# An antibody Fv against a DUF504 protein, mutation by mutation

A tryptophan on a beta strand is the landmark of this site on the DUF504 domain-containing protein from Flavobacteriia. Nearby, a loop of acidic and hydrophobic residues runs into a highly charged helix. The binder is an antibody Fv. All structures and binding outcomes here are computational estimates, and none has been measured.

Target sequence: MSEISKVVKTQSVHDSVYDRAELVEKELIPAMKFPVEEVLLTEEERKQRARKIHRATSLGNLEKHKVHIVFEDNNGLKKTSTTIWAQTEKKIVLKGGNSIPVHRIWEVVI

Starting binder: VH: EVTLKESGPALVKPTQTLTLTCTFSGFNLGNGPQAIGWIRQPPGKALEWLANIRLIGIKSYNPSLKNRLTISKDTSKNQVVLTMTNMDPVDTATYYCARVAPKGFVVWGQGTMVTVSS VL: DIQMTQSPSSLSASVGDRVTITCLASEDISSDLAWYQQKPGKAPKLLIYAADSLESGVPSRFSGSGSGTDYTLTISSLQPEDFATYYCQQFERYPFTFGGGTKVEIK

Here is the predicted structure of the unmutated complex.
């Protein structure tokens, strides 16, 4: 029995996405392609993501606070460290003007 | 289109480990957002969710069975494997694999009946 | 865990009848609910998702409604091919849980 199997059996989906994600600079995001499918399967996860985005955007605007954004393009899991400037109905806007579709965001770590 | 097929033994003795394989097709771009789940149904009874695996490797298990289940994938073979240890006659059921999306279990395999008896 | 309670457990109806099946969740599931049809010896088939949205290829006589904890599947004019067991299922949070099923028998 592996340690990974043991952890998955006792915890939810969130345990390993951050560690699996490839660190990328936000300047690479415009070249990425994002599928239309939502990455989070449950409404609870989607609600928590929305709350984290809202909090992260407030902290970015007031304090220029950087967050880690774990997201998935058509090539796999990625993460970037930056400030969230704004959110729209369907995307977040990062420092510098690049955007990530909300439905492709696995996790925002503040 | 998306198809799924379950394979594994029809008969298992008590205490043995069940190994089931789900072979799928139709997600040729099958990275990332797709998930495969396992659901079982005892004869004449309701459906019970067992486990999911995202094709990126993230796993979720039914807590009531967490000690007995392991789910894994082999992306090169388009297969997902479920193992269930310490089988008991109460585990007699039809076992289904299914494609999982936020709207539900959207495509199901035909199911495989597993009987657990001496 | 979110418990899903379906009623009735079975019913008999004539072709052309309007049939309703209810599903109660033990807590608010925010319309994150699916309905499945299962015919004898077959796998379940998704009918309704998000409480009220018809899956592609499903006849318009099927409809879903509800919010919060209370949900309903309606068949507006029962057809012979609708003989099946119907299950509700919540996708609000893990573990995913199903109702106990409603068996619909045609007189």
């Amino acid at each position: 029995m592996s340690e990974i199997s043991k952890v998955v059996k006792t915890q939810s989906v969130h345990d390993s996405v951050y560690d699996r994600a490839e660190l990328v600079e936000k300047e690479l995001i415009p070249a990425m392609k994002f599928p239309v499918e939502e990455v989070l399967l449950t409404e609870e996860e989607r609600k928590q993501r929305a709350r984290k985005i809202h909090r992260a955007t407030s902290l970015g605007n007031l304090e220029k606070h950087k967050v880690h954004i774990v997201f998935e393009d058509n090539n796999g899991l990625k993460k970037t460290s930056t400030t969230i400037w704004a959110q729209t109905e369907k995307k977040i806007v990062l420092k510098g003007g690049n955007s990530i579709p909300v439905h492709r965001i696995w996790e925002v770590v503040i | 289109e998306v198809t799924l097929k379950e394979s594994g033994p029809a008969l298992v003795k008590p205490t043995q480990t069940l190994t089931l394989t789900c072979t799928f097709s139709g997600f040729n771009l099958g990275n990332g957002p797709q998930a495969i789940g396992w659901i079982r149904q005892p004869p004449g009874k309701a459906l019970e969710w067992l486990a999911n695996i995202r094709l990126i490797g993230i796993k979720s298990y039914n807590p009531s069975l967490k000690n007995r289940l392991t789910i894994s994938k082999d992306t090169s073979k388009n297969q997902v494997v479920l193992t269930m240890t310490n089988m008991d006659p109460v585990d007699t059921a039809t076992y289904y694999c299914a494609r999982v999306a936020p709207k539900g279990f959207v495509v199901w395999g035909q199911g495989t009946m597993v009987t657990v008896s001496s | 865990d979110i418990q899903m309670t379906q009623s009735p457990s079975s019913l008999s109806a004539s072709v052309g009848d309007r049939v309703t099946i209810t599903c109660l969740a033990s807590e608010d599931i925010s319309s994150d609910l699916a309905w499945y049809q299962q015919k004898p010896g077959k796998a379940p088939k998704l009918l309704i998702y998000a409480a009220d949205s018809l899956e592609s290829g499903v006849p318009s006589r099927f409809s879903g409604s509800g919010s919060g904890t209370d949900y309903t599947l309606t068949i507006s004019s029962l057809q012979p091919e609708d003989f099946a067991t119907y299950y509700c299922q919540q996708f609000e949070r893990y573990p995913f849980t199903f109702g106990g099923g409603t068996k619909v028998e045609i007189k």

Numbering runs sequentially along each chain rather than following an antibody scheme. Binder residues are labelled heavy or light, and all others belong to the target. Each variant is made from the running best and replaces it only if predicted to improve on it.

## The heavy chain along the target's acidic loop

The first mutation is heavy p.Pro102Ala, in CDR-H3, where the proline rests against the target's Glu38 and Leu41. This variant may well bind more tightly than the starting design, the prediction suggests, and it becomes the running best. Alanine keeps only the Glu38 contact, so the benefit may come from freeing the backbone of proline's ring.

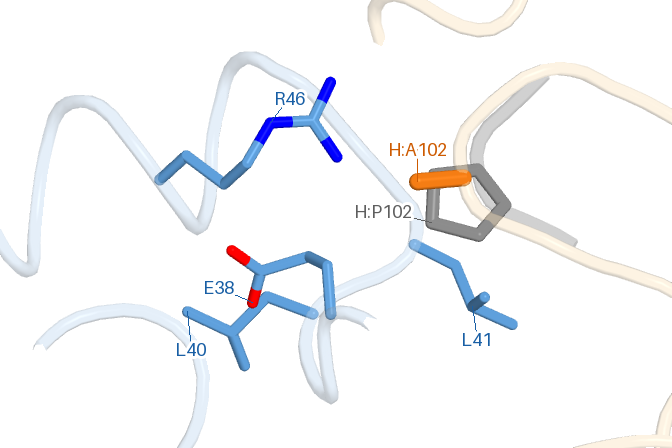
Heavy p.Pro102Ala, with the old side chain gray, the new one orange, and target residues including Glu38 and Leu41 blue. In every panel, a dashed line is a polar contact in that particular model; only those that persist from model to model count as bonds in the text.

Heavy p.Asn52Tyr enlarges a CDR-H2 residue that just grazes Leu41. Relative to the running best, it seems to strongly disfavor complex formation in the model. No reliable pose emerges, so a lack of room for the ring is only a guess.

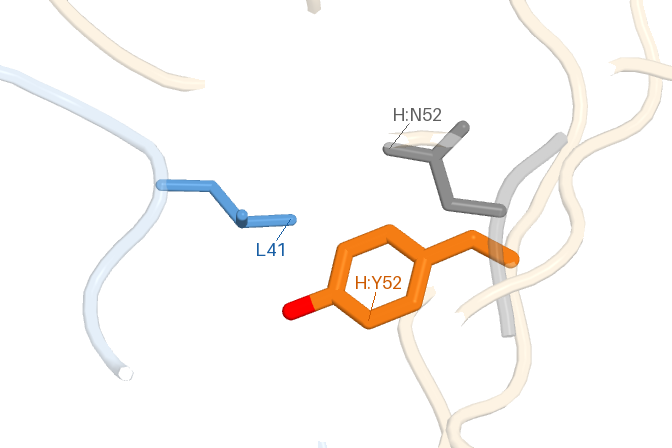
Heavy p.Asn52Tyr beside target Leu41.

Heavy p.Ala35Arg and p.Val100Ile together alter CDR-H1 and CDR-H3 residues that lightly touch Leu41. The variant shows reduced predicted binding. Both new side chains meet Leu41, and the arginine bonds to Glu37 and the Val39 backbone. Heavy Arg54 gains salt bridges but loses Val39 and Leu41 and approaches the like-charged Arg104. The two binder arginines may compete for one spot, though neither mutation is tested alone.

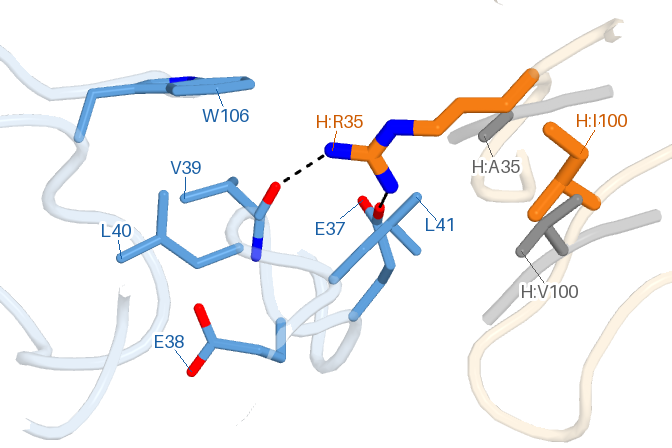
Heavy p.Ala35Arg and p.Val100Ile with target Glu37, Val39, Leu41 and Trp106.

Heavy p.Ala101Thr puts a branched side chain at a CDR-H3 position on the fringe of Leu41. The computed result is a regression from the running best. Threonine adds no real contact. Heavy Pro33 settles against Glu37 and Val39, but heavy Ile58 leaves Arg20 and heavy Arg99 loses its salt bridge to Glu37, plausibly the greater cost.

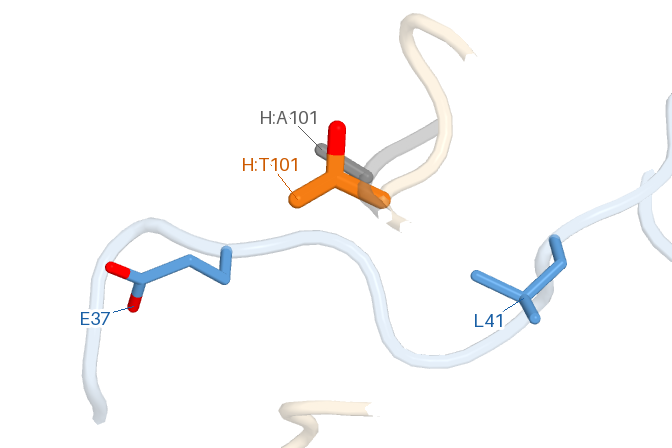
Heavy p.Ala101Thr near target Glu37 and Leu41.

## CDR-H1 and CDR-H2 around the tryptophan

Heavy p.Gly30Lys and p.Pro33Ser change CDR-H1, where the glycine skims Pro35 and Asn74 and the proline skims Glu37. What follows is a predicted enhancement of binding, and both are carried forward. The pose shifts: lysine lies against Asn75, serine meets Val39 and Trp106, and the backbones of heavy Gly32 and heavy Ser33 hydrogen-bond to Glu72. This closer seating probably outweighs CDR-H2's lost packing with Leu77 and Arg20, and the credit belongs to the pair.

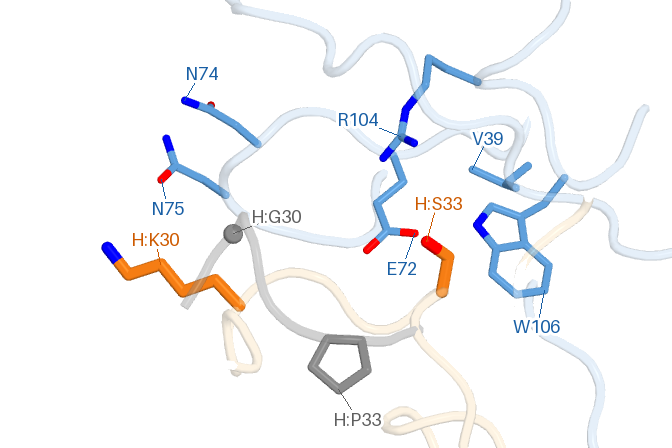
Heavy p.Gly30Lys and p.Pro33Ser with target Val39, Glu72, Asn75 and Trp106, the old binder laid onto the new pose.

Next come heavy p.Gly32Asn and p.Gly57Val. The first glycine makes that backbone bond to Glu72, while the second, in CDR-H2, brushes Arg20. The modelled consequence for complex formation is a large loss. Valine reaches Ser16 and Arg20, but the asparagine gives up the Glu72 bond and heavy Ile56 loses its backbone bond to Arg20. One or both positions may need glycine's small size or backbone freedom.

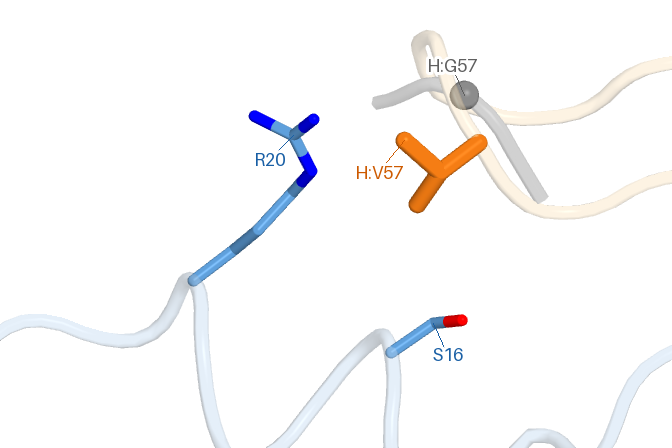
Heavy p.Gly57Val beside target Ser16 and Arg20.

Heavy p.Arg54Leu and p.Lys59Arg both fall in CDR-H2. Heavy Arg54 hydrogen-bonds to the Val39 backbone and lies against Leu41 and Trp106, whereas heavy Lys59 has no stable contact. By prediction, this variant may well bind far less tightly than the running best. It cannot be placed with confidence. Removing the well-connected arginine is the likelier cause, although the pair cannot establish that.

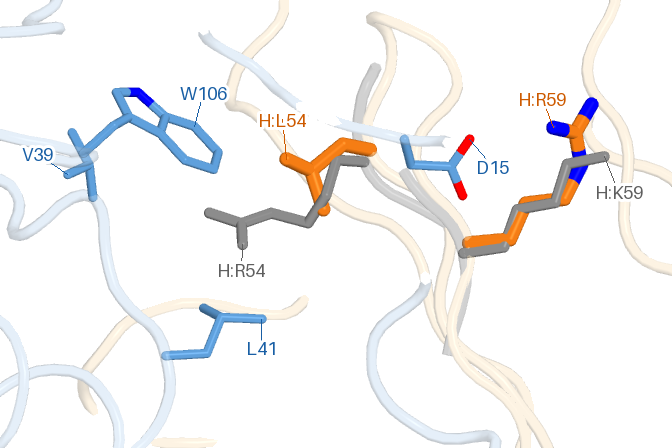
Heavy p.Arg54Leu and p.Lys59Arg laid onto the earlier pose, with target Asp15, Val39, Leu41 and Trp106.

Heavy p.Tyr61His exchanges a CDR-H2 ring that scarcely reaches Lys9. Relative to the running best, it seems to leave modelled complex formation about the same. Histidine makes no lasting contact, suggesting that this edge contributes little, and the tyrosine stays.

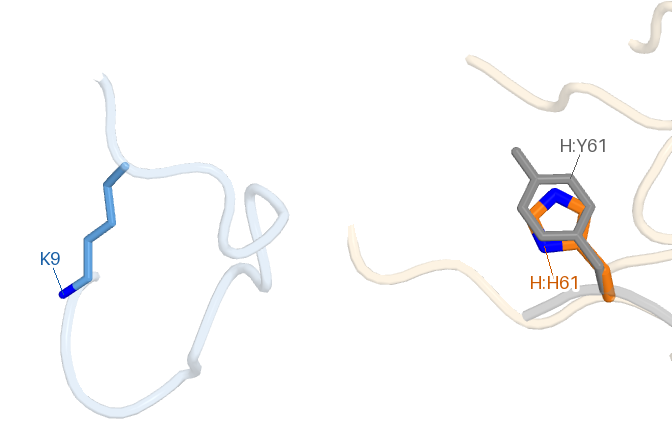
Heavy p.Tyr61His near target Lys9.

## The charged helix and the loop leading into it

Light p.Glu92His and p.Arg93His alter CDR-L3. The glutamate lies against Glu43, makes backbone-to-backbone bonds with Glu43 and Glu44, and forms a salt bridge with Lys47. The arginine leans on Glu44. The variant shows sharply reduced predicted binding. The histidines preserve the packing and backbone bonds but not the salt bridge, which points to lost charge complementarity at one or both positions.

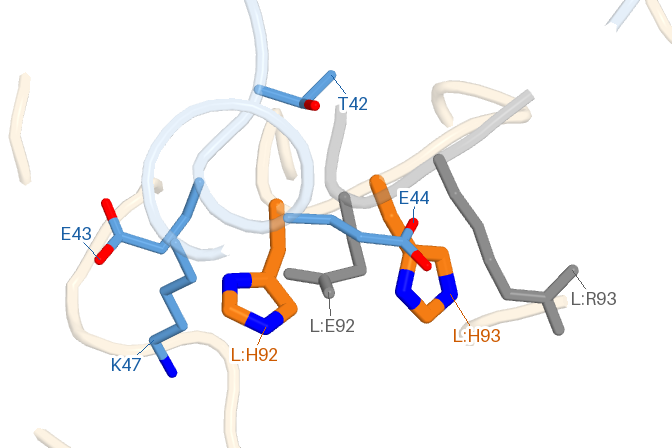
Light p.Glu92His and p.Arg93His with target Glu43, Glu44 and Lys47.

Heavy p.Ala101Trp places a bulky ring where alanine only grazes Glu37 and Leu41. The prediction is a step back from the running best. Tryptophan contacts Glu37 and heavy Arg54 gains a salt bridge to Glu45, but heavy Arg99 again loses its bridge to Glu37. Since threonine does the same, extra bulk here seems to disturb that pairing.

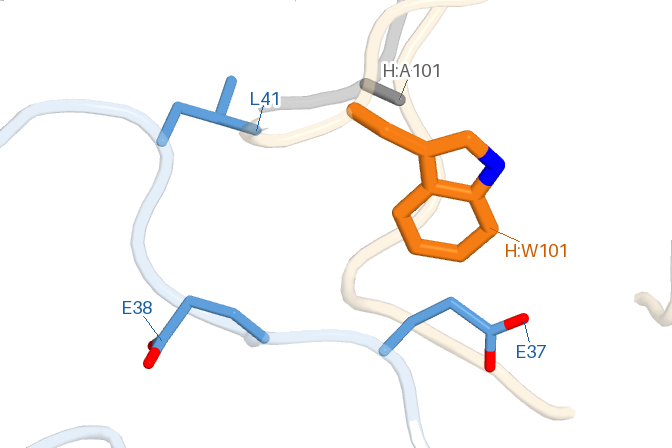
Heavy p.Ala101Trp with target Glu37, Glu38 and Leu41.

The binder is next changed by heavy p.Arg54Tyr alone, at the residue spanning Val39, Leu41 and Trp106. Severe impairment of predicted binding follows. Tyrosine keeps all those contacts, while heavy Ser33 slips off Trp106 and heavy Ile56 gains Leu77, so contacts hardly explain the size of the drop. Arginine's positive charge, which leucine also lacks, may matter on this acidic surface.

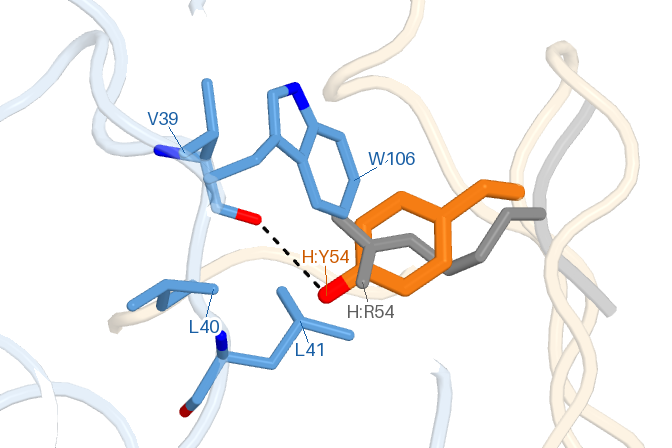
Heavy p.Arg54Tyr with target Val39, Leu41 and Trp106.

Heavy p.Lys59Met, at a position with no steady partner, is combined with light p.Glu92Trp, at the glutamate paired with Lys47. The expected consequence for complex formation is a large loss. Methionine stays out of contact. Tryptophan spreads over Glu43, Glu44 and Lys47, but the salt bridge goes, as do CDR-L3's backbone bonds to Glu43. Both replacements of light Glu92 thus implicate the bridge, though neither is tested alone.

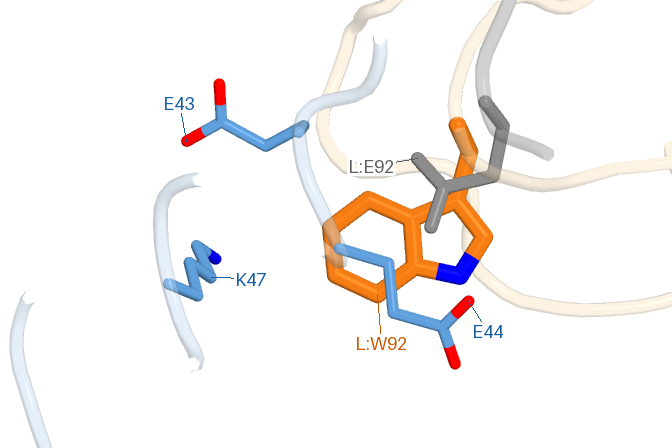
Light p.Glu92Trp with target Glu43, Glu44 and Lys47.

## The heavy-chain rim

Heavy p.Ser60Asn changes a CDR-H2 serine that has no consistent contact in the current pose. Taken alone, it is predicted to bind about as tightly as the running best. Asparagine finds no partner either, which probably explains the indifference, and it is not kept.

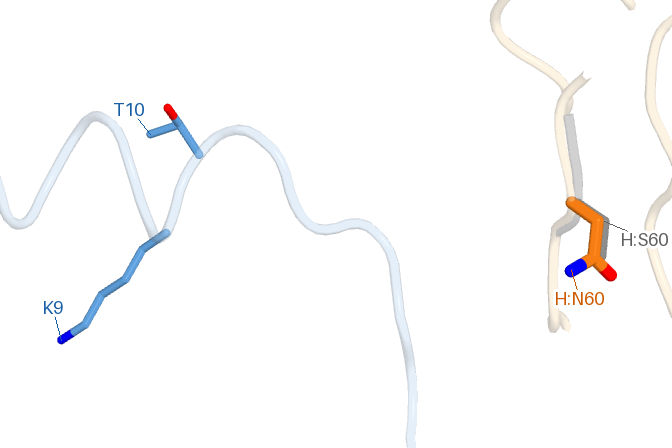
Heavy p.Ser60Asn near target Lys9 and Thr10.

Heavy p.Asn31Leu replaces a CDR-H1 residue in glancing contact with Glu37, Glu72 and Arg104. Relative to the running best, it seems to favor complex formation in the model, and it is carried forward. Leucine nestles against Glu72 and Asn74, heavy Lys30 gains a hydrogen bond to Asn75, and heavy Ile56 trades packing against Trp106 for Arg20. Even polar residues offer carbon surfaces, and covering them may steady the loop.

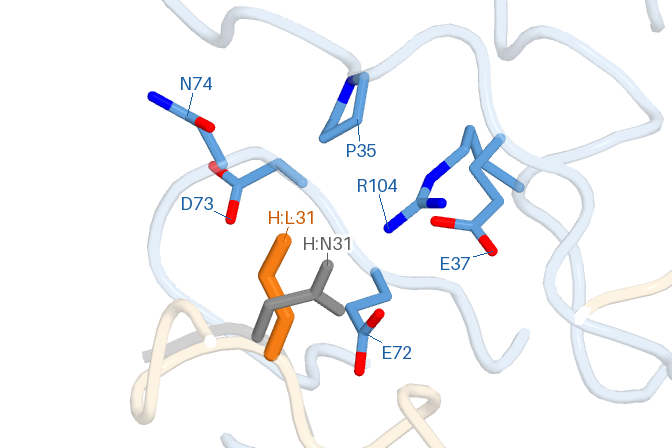
Heavy p.Asn31Leu with target Glu37, Glu72, Asn74 and Arg104.

## Where the chains meet over target Leu41

Heavy p.Ala35Leu comes with light p.Tyr94Arg. The alanine is just within reach of Leu41, and the CDR-L3 tyrosine rests on Thr42. The variant shows greatly reduced binding in the prediction. Leucine contacts Leu41, as do light Phe91 and light Phe96, and the new arginine pairs with Glu45 instead of covering Thr42. Meanwhile heavy Arg54 loses Leu41, and light Glu92 loses its backbone bond to Glu43. Both larger residues tried at heavy position 35 may displace heavy Arg54, but each comes with a second mutation.

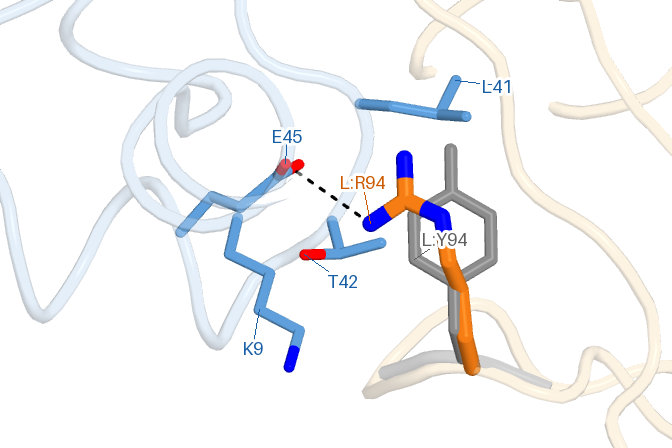
Light p.Tyr94Arg with target Leu41, Thr42 and Glu45.

Light p.Phe91Ile changes a CDR-L3 residue whose backbone bonds to that of Glu43. The computed result is essentially no change from the running best, so phenylalanine stays. Isoleucine only skirts Leu41, Thr42 and Glu43, suggesting that this particular hydrogen bond is dispensable.

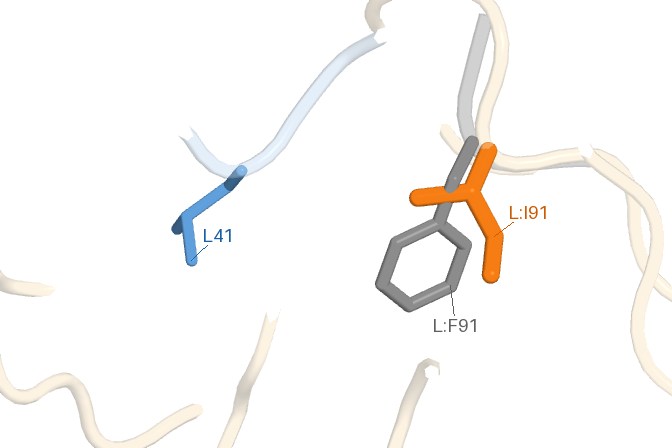
Light p.Phe91Ile beside target Leu41.

## The strand surface at target Trp106

Heavy p.Ser33Arg replaces the serine that sits against Val39 and Trp106 and now bonds to Glu72 through both backbone and side chain. On its own, this mutation may well make binding far weaker than in the running best, according to the model. The pose shifts, and arginine meets Pro35 and pairs with Glu37 but lies near the positive Arg104. The serine's contacts vanish, heavy Lys30 leaves Asn75, and heavy Leu31 leaves Glu72. A new salt bridge apparently cannot pay for unseating the loop.

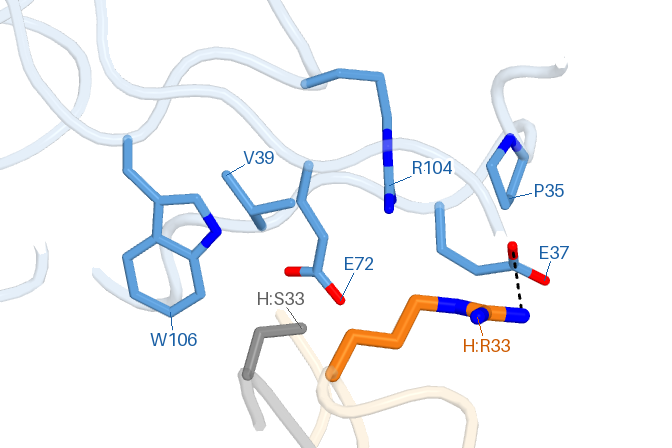
Heavy p.Ser33Arg with target Glu37, Val39, Glu72, Arg104 and Trp106.

Heavy p.Ile56Leu reshapes a CDR-H2 residue that touches Arg20 and Leu77 and bonds to Arg20 through its backbone. Relative to the running best, predicted complex formation seems largely unaffected, and isoleucine stays. Leucine keeps the backbone bond and moves its packing to Trp106, probably an even trade.

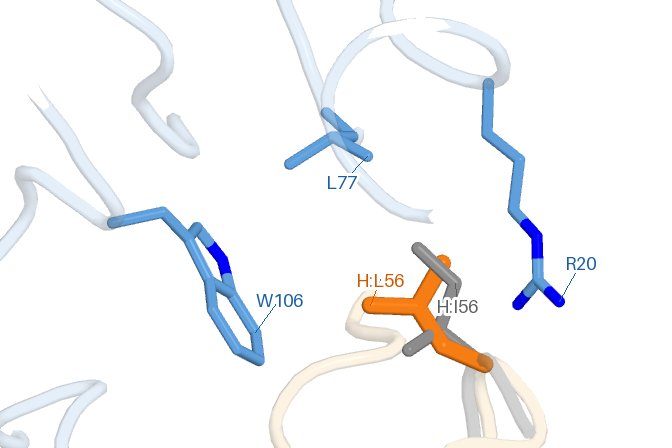
Heavy p.Ile56Leu with target Arg20, Leu77 and Trp106.

## The whole interface

The best design overall carries heavy p.Gly30Lys, p.Asn31Leu, p.Pro33Ser and p.Pro102Ala, with the light chain unchanged. It is predicted to bind far better than the start, and its interface is modelled with confidence.

Final binder: VH: EVTLKESGPALVKPTQTLTLTCTFSGFNLKLGSQAIGWIRQPPGKALEWLANIRLIGIKSYNPSLKNRLTISKDTSKNQVVLTMTNMDPVDTATYYCARVAAKGFVVWGQGTMVTVSS VL: DIQMTQSPSSLSASVGDRVTITCLASEDISSDLAWYQQKPGKAPKLLIYAADSLESGVPSRFSGSGSGTDYTLTISSLQPEDFATYYCQQFERYPFTFGGGTKVEIK

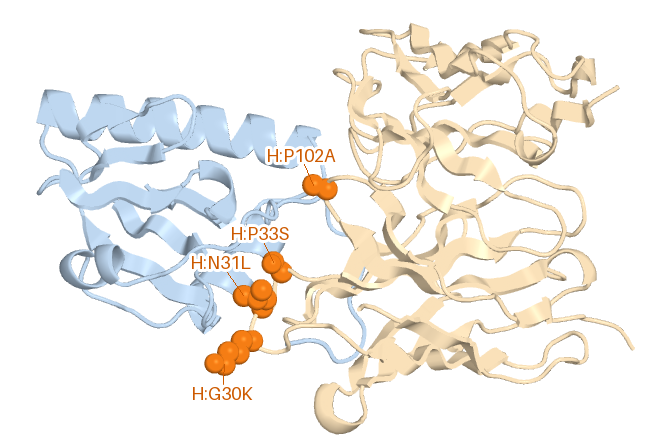
The final complex, with the target pale blue, the binder pale orange, and side chains that differ from the start as orange spheres.

On the heavy chain, the predictions favor a CDR-H1 seated against the target's Glu72, Asn74 and Asn75. That arrangement uses heavy Lys30 and Leu31 for packing, heavy Gly32 for a backbone bond, and a small hydrogen-bonding residue, heavy Ser33, beside the target's Val39 and Trp106. At the center they favor heavy Arg54, which tyrosine cannot replace even with matching contacts. Heavy position 56 accepts either isoleucine or leucine, with its backbone bonded to Arg20. In CDR-H3, alanine is preferred at heavy positions 101 and 102, with heavy Arg99 paired to Glu37.

On the light chain, the favored design meets the helix's basic residues with acids: light Asp32, never varied, pairs with Arg46, and light Glu92 with Lys47. The rings of light Tyr94 and light Phe96 cover Thr42. Support for these roles comes from modelled contacts and paired mutations, so it is less direct.

The substitutions tried at heavy positions 60 and 61 and light position 91 make little difference. The predictions argue against bulky residues at heavy positions 33, 52 and 101 and, less certainly, against enlarging heavy positions 32, 35 and 57. Above all, they favor adding contacts where the binder scarcely reaches the target while preserving the charge pairs already in place.